Interviewer: The target is the bacterial molecular chaperone Hsp90, possibly a single domain of it: MSQTGKEYVMEKARELMDAHTCCAEAREAAQAWLDAIGTDKEAEMAENLIAELEEDLMPVEQLIAFAESEAGAGVFGDKAGEVAAHGRTIREAGGKYCDCPACAAVEAILEKKGELL

The starting binder is a nanobody: EVQVVESGGGLVQPGGSLRLSCAASGFPDYFRNNRIGWYRQAPGNQHERVAIIFRSGRTLYPDSVKGRFTISRDNAKNTGYLQMNSLKSEDTAVYYCATRAKFPMVFSKRYWGQGTQVTVSS

Computed backbone of the complex, before any changes:
Amino acid sequence: MSQTGKEYVMEKARELMDAHTCCAEAREAAQAWLDAIGTDKEAEMAENLIAELEEDLMPVEQLIAFAESEAGAGVFGDKAGEVAAHGRTIREAGGKYCDCPACAAVEAILEKKGELL
Amino acid sequence: EVQVVESGGGLVQPGGSLRLSCAASGFPDYFRNNRIGWYRQAPGNQHERVAIIFRSGRTLYPDSVKGRFTISRDNAKNTGYLQMNSLKSEDTAVYYCATRAKFPMVFSKRYWGQGTQVTVSS
Repeated sequence: MSQTGKEYVMEKARELMDAHTCCAEAREAAQAWLDAIGTDKEAEMAENLIAELEEDLMPVEQLIAFAESEAGAGVFGDKAGEVAAHGRTIREAGGKYCDCPACAAVEAILEKKGELL
Repeated sequence: EVQVVESGGGLVQPGGSLRLSCAASGFPDYFRNNRIGWYRQAPGNQHERVAIIFRSGRTLYPDSVKGRFTISRDNAKNTGYLQMNSLKSEDTAVYYCATRAKFPMVFSKRYWGQGTQVTVSS
């Protein structure tokens, strides 16, 4: 059976919440939407989730700059150079955004935002 | 470095109005790409979120202020606003503007101002 757009987004919302790199605000918004499905609050929570995730998209240029910064060295340690190189690979392939598990889930949800509303 | 400064607080009688301003600067990207939030803290209490405006323009309010408070922003002036109408003594607090910067690995850092006092008293 093919997956509906809403069922697909539910799966991606759970993947987002489980991703190591997911921020608390995104996790809270995703949980609130999942809890609201089938209730009169569903549309409001979907709009809140979309508003949150549009702020959470990470352009690949910001990923590269962060990985090369002092703050990025604190987060990535010895891997910072590898993260920056990966970001350049994404950009050379025409990608616009960070592809970590949380970022990938954000992008996947936003591609289907019209089906949530 | 991101910096926010609140202004517009003061003493007002119950039923009165005030408009708070939040001047923001230092974003690594544009002001319009970042949410603005208003929070308040009365003595002995924790911070209460009283309004959010997202990048999209969507707003959120708790029930305690819904219908009385309106958050807005002027992206050309890098300024957020909180219009507070029908003020009650319970609204007395220090009001803080806050914004959020996002970083990879889902870091977010909240930047706060020094606060502006709002006192609602006869």

How does it sit?

Designer: It meets an acidic, largely helical surface. Numbering each chain sequentially, binder R35 in CDR1 and R100, K102 and R110 in CDR3 form salt bridges within a cluster of target E25, E52, E55 and D56. CDR2 lies along target N48 and A51, while binder F103 and F107 rest on target F66 and V75. All structures and binding effects here are predictions, as none of these binders has been made or assayed.

Interviewer: What does R100Y with M105R do?

Designer: It gives a poorer predicted binder. Both replacements are in CDR3, where M105 only grazes target T21 but R100 pairs with target E25, E52, E55 and D56. Losing that charge is a plausible cause, though the mutant cannot be placed reliably.

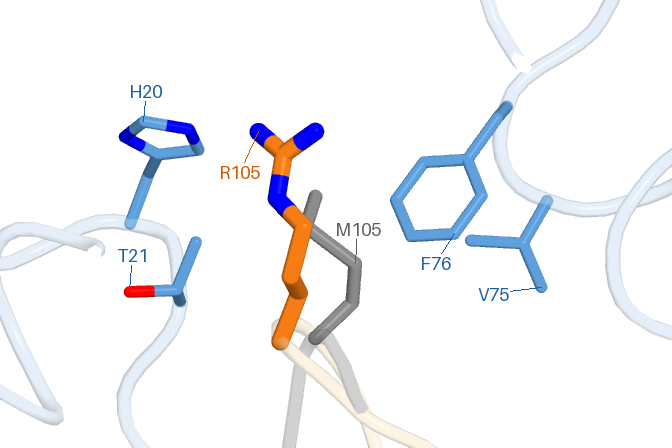
M105R near target H20, T21, V75 and F76, with the old side chain gray, the new orange and target residues blue. In every panel, a dashed line is a polar contact in that particular model; the discussion ignores those that don't recur across predictions.

Interviewer: And R55H with F107W?

Designer: Predicted binding is about the same, so the parent sequence, meaning the best so far, stays. In CDR2, histidine keeps the backbone hydrogen bond to target E55 but loses the bond to E54. Tryptophan reaches target F66 as well as V75, perhaps compensating.

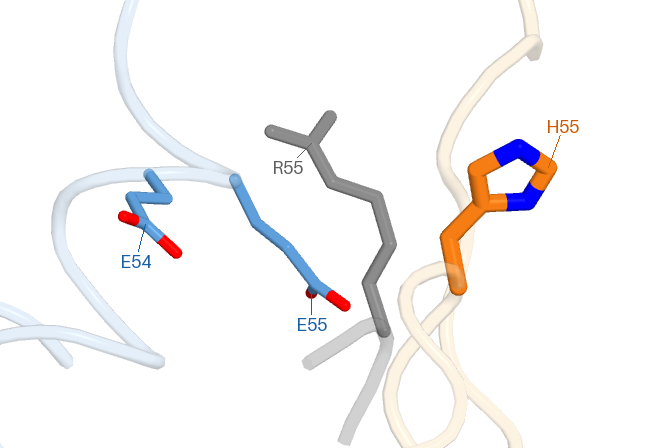
R55H beside target E54 and E55.

Interviewer: What about F54N and P104E?

Designer: This mutant is a poorer predicted binder, with no dependable pose. In the parent sequence, F54 lies against target A51 and E55, and P104 against target M58. Polar replacements may suit that packing badly.

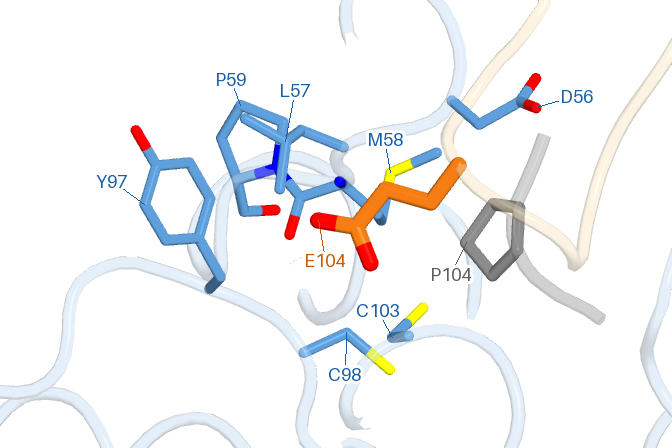
P104E, overlaid on the earlier pose, near target D56, M58 and P59.

Interviewer: R35Y with S108N?

Designer: A far poorer predicted binder results, and its placement is uncertain. Binder S108 merely brushes target E25, so the likelier cost is losing the salt bridges from R35 to target E52 and E55.

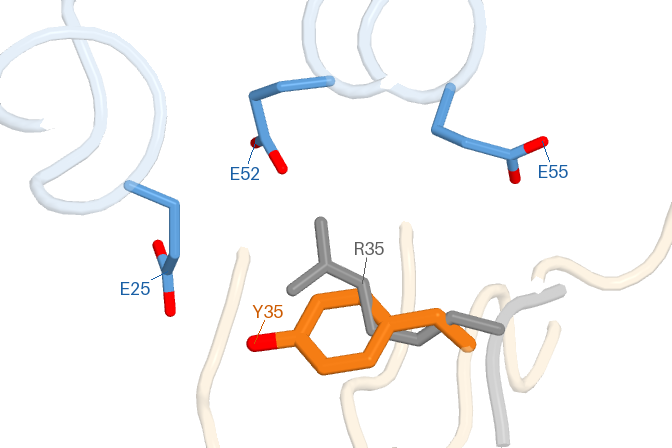
R35Y near target E25, E52 and E55.

Interviewer: How do K102T and V106R fare in CDR3?

Designer: They make a better predicted binder, which becomes the parent sequence. Threonine gives up a salt bridge to target D56, but the pose shifts and binder R35 takes up that partner. R106 adds a hydrogen bond between its backbone and that of target T21, which may steady the loop.

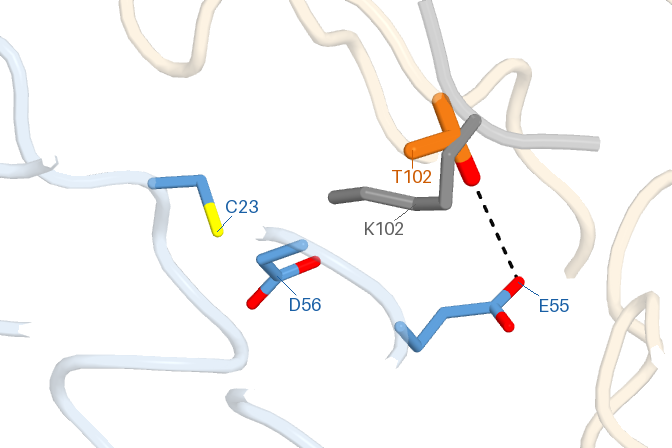
K102T near target C23, E55 and D56.

Interviewer: Y30P with R110T?

Designer: That is a poorer predicted binder. In CDR1, Y30 covers target F66 and A71, whereas proline meets Q62. Threonine loses the salt bridges from R110 to target E25 and E28. Either loss could matter.

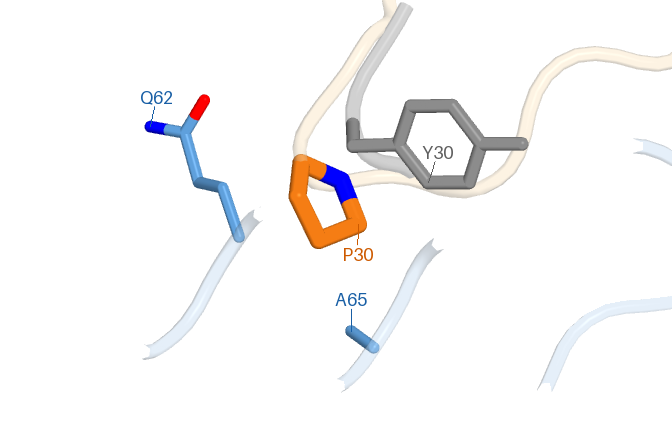
Y30P near target Q62 and A65, with the old binder overlaid on the new pose.

Interviewer: And F103E with F107M?

Designer: The pair yields a poorer predicted binder. Glutamate still lies on target F66, but puts a charge against a nonpolar ring. Methionine loses the packing of F107 on target F76, and the pose moves.

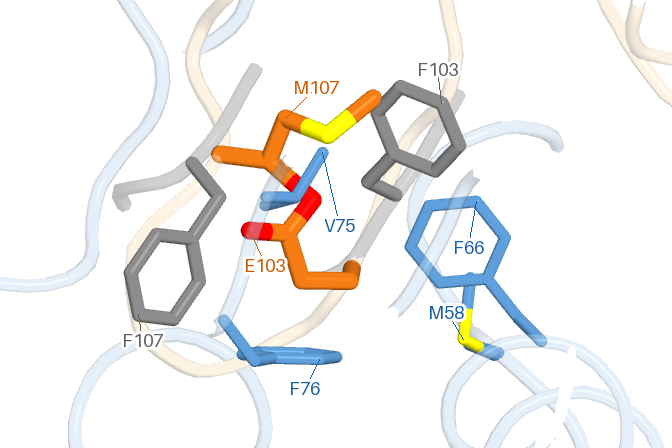
F107M and F103E among target M58, F66, V75 and F76.

Interviewer: What happens with F54R and F107L?

Designer: The mutant is a far poorer predicted binder. It removes the rings that rest on target A51, E52 and E55 and on F76. Lost packing is a reasonable guess, but there is no trustworthy pose to check.

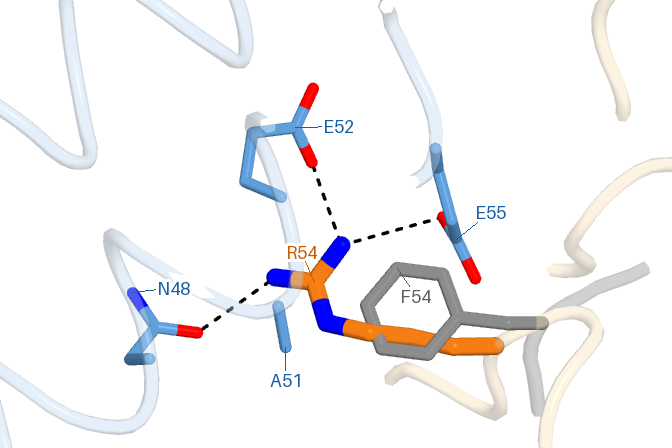
F54R near target N48, A51, E52 and E55.

Interviewer: R58I with M105G?

Designer: Predicted binding is poorer. In CDR2, isoleucine cannot keep the salt bridge to target E54. Binder M105 nestles against target C22, C23 and D56 in this parent sequence, and glycine gives up that packing as the pose shifts.

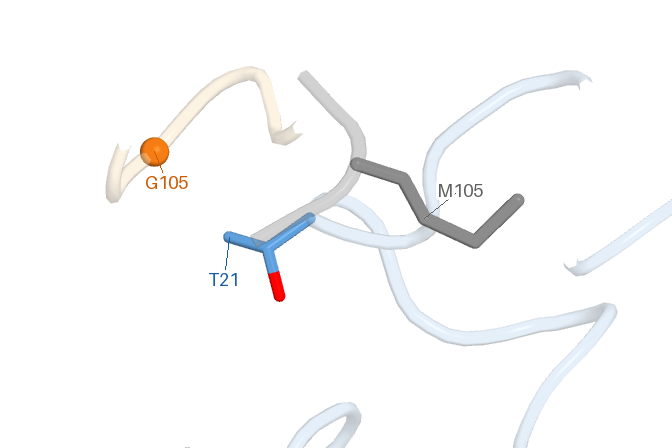
M105G beside target T21, with the old binder overlaid on the new pose.

Interviewer: How about R55Y and R110N?

Designer: They make a poorer predicted binder. Tyrosine preserves the contacts with target E55, while asparagine loses target E25 and E28. That points toward binder position 110, although the pose also changes.

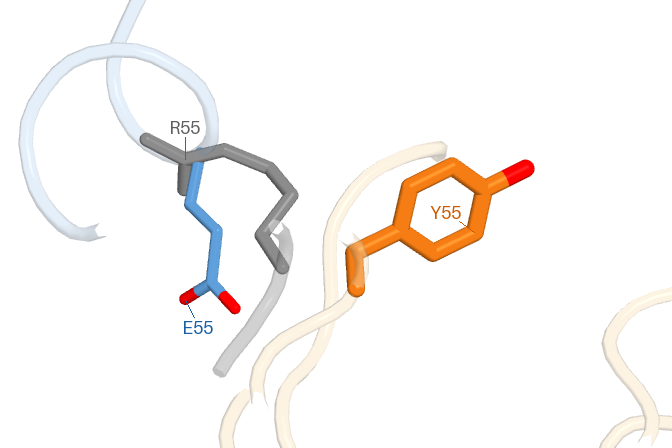
R55Y beside target E55, with the old binder overlaid on the new pose.

Interviewer: Y30I with R35K?

Designer: This CDR1 mutant is a poorer predicted binder. Isoleucine loses hold of target F66 and A71. Lysine keeps the salt bridge to target E52, trading D56 for contact with E55.

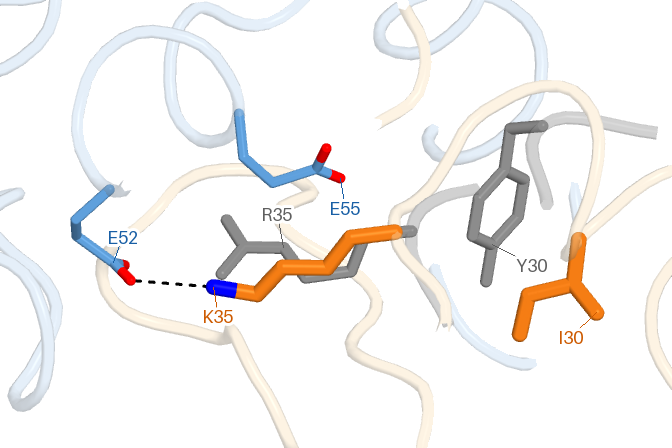
R35K and Y30I with target E52 and E55, the old binder overlaid on the new pose.

Interviewer: And R35K with P104Y?

Designer: It is a comparable predicted binder, and the parent sequence stays. Lysine behaves as before, while tyrosine keeps target L63 and exchanges F76 for H86 and C98. This hints that Y30I is the costly part of the previous mutant, unless Y104 masks a penalty here.

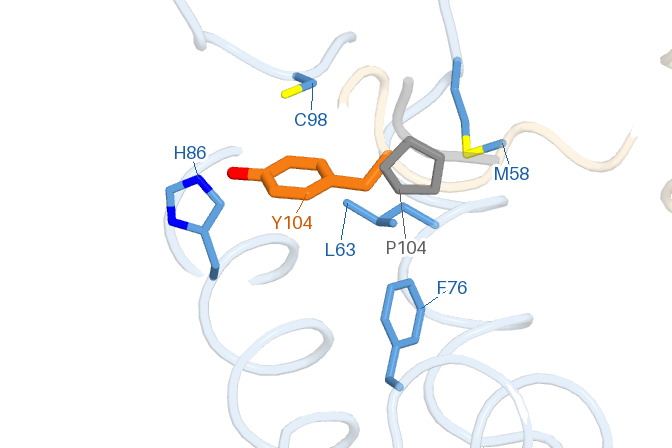
P104Y among target L63, F76, H86 and C98.

Interviewer: What of L60Y with R100Y?

Designer: The result is a poorer predicted binder. Y100 still touches target E25 but cannot form arginine's salt bridges to E25, E52 and D56. In CDR2, Y60 also loses leucine's close fit against target E47 and N48.

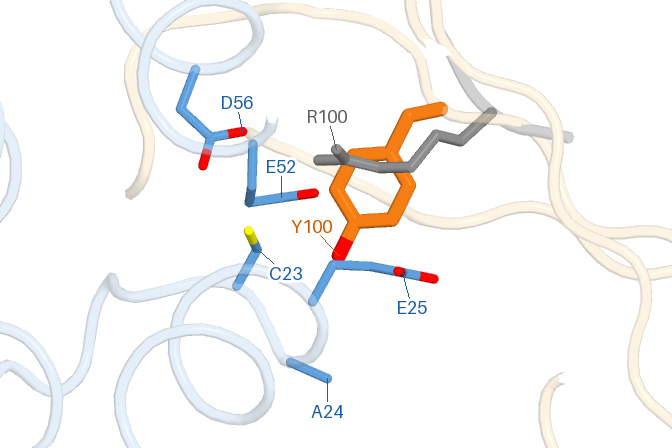
R100Y near target E25, E52 and D56.

Interviewer: R58Y with R106G?

Designer: This is a better predicted binder, and both replacements carry forward. In a shifted pose, tyrosine trades the salt bridge to target E54 for packing that spans E47 and A51. Glycine keeps the backbone bond to target T21, so that bond appears to need no side chain.

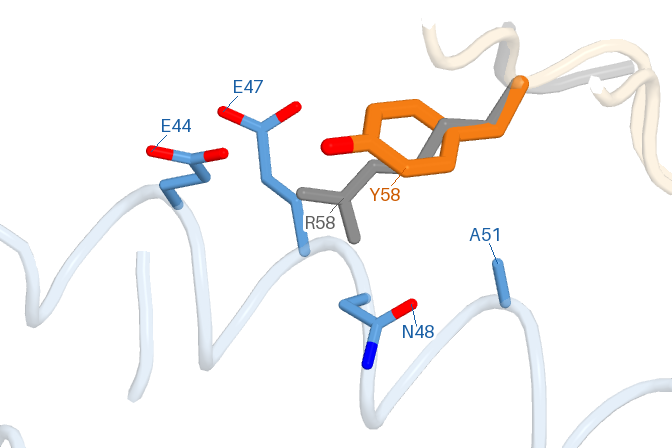
R58Y near target E47, N48 and A51, with the old binder overlaid on the new pose.

Interviewer: And R55M with G106Q?

Designer: A far poorer predicted binder emerges, without a credible pose. Methionine cannot supply arginine's hydrogen bond to the backbone of target E54. Glutamine might disturb the loop near target T21, but arginine fits there in an earlier parent sequence, so size alone is no explanation.

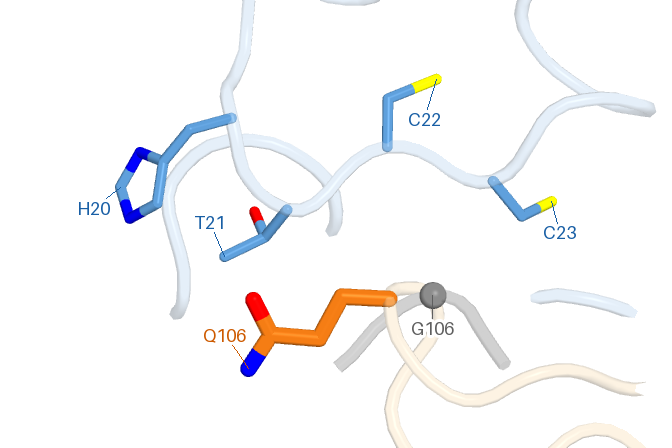
G106Q near target H20, T21, C22 and C23.

Interviewer: What do F54Y and Y58F do?

Designer: Together they give a better predicted binder and a new parent sequence. Y54 retains the ring's packing and adds a hydrogen bond to target N48. F58 keeps target E47 and A51 and also meets N48. The hydroxyl may be better placed at binder position 54, though neither replacement appears alone.

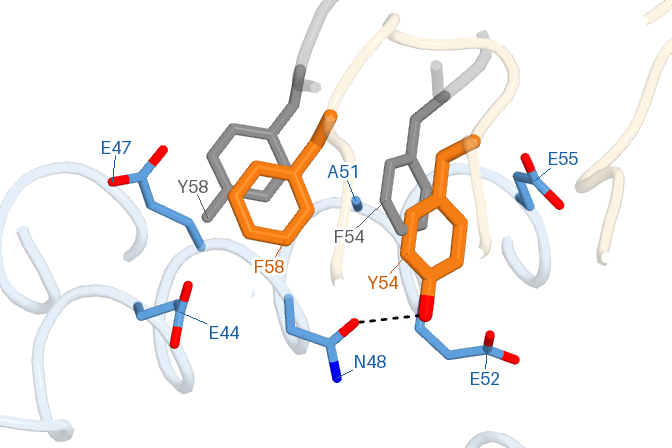
F54Y and Y58F along target E47, N48, A51, E52 and E55.

Interviewer: S56L with R100K?

Designer: That mutant is a poorer predicted binder. Position 56 in CDR2 hardly reaches the target either way, and lysine pairs with target E25, E52 and D56 where arginine pairs with E52 and E55. Those contacts do not explain the drop, though elsewhere binder F31 and F107 lose target F66 and F76.

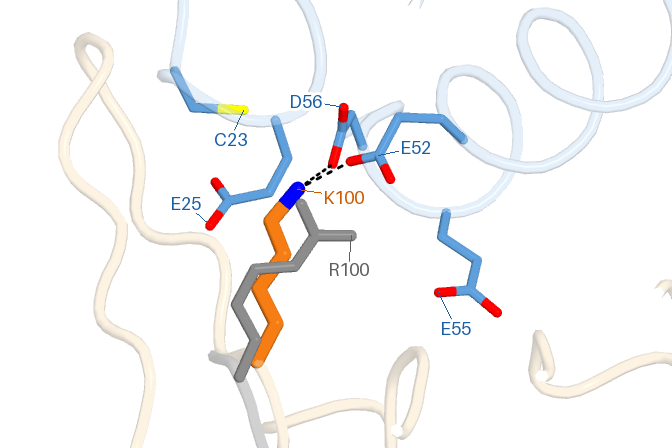
R100K near target E25, E52, E55 and D56.

Interviewer: Which design is best overall?

Designer: The one carrying F54Y, R58F, K102T and V106G relative to the start. It is a far better predicted binder, with a moderately confident interface: EVQVVESGGGLVQPGGSLRLSCAASGFPDYFRNNRIGWYRQAPGNQHERVAIIYRSGFTLYPDSVKGRFTISRDNAKNTGYLQMNSLKSEDTAVYYCATRATFPMGFSKRYWGQGTQVTVSS

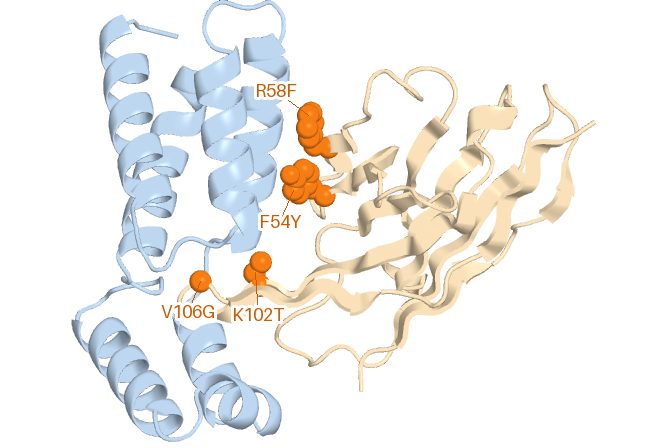
The final complex, with the target pale blue, the binder pale orange and side chains that differ from the start as orange spheres.

Interviewer: So what does this target want from a binder?

Designer: The predictions favor positive charge at binder positions 35, 100 and 110, preferably arginine, facing target E25, E52 and E55. They favor aromatic rings at binder 54 and 58 along the target helix around N48 and A51, and at binder 30, 103 and 107 against target F66, V75 and F76. At binder 106, glycine is enough for the backbone bond to target T21.

Because the replacements come in pairs, each preference is an inference. The predictions argue against neutralizing those arginines, removing the rings at binder 30, 54, 103 or 107, or putting acidic side chains where CDR3 meets the target's nonpolar patch.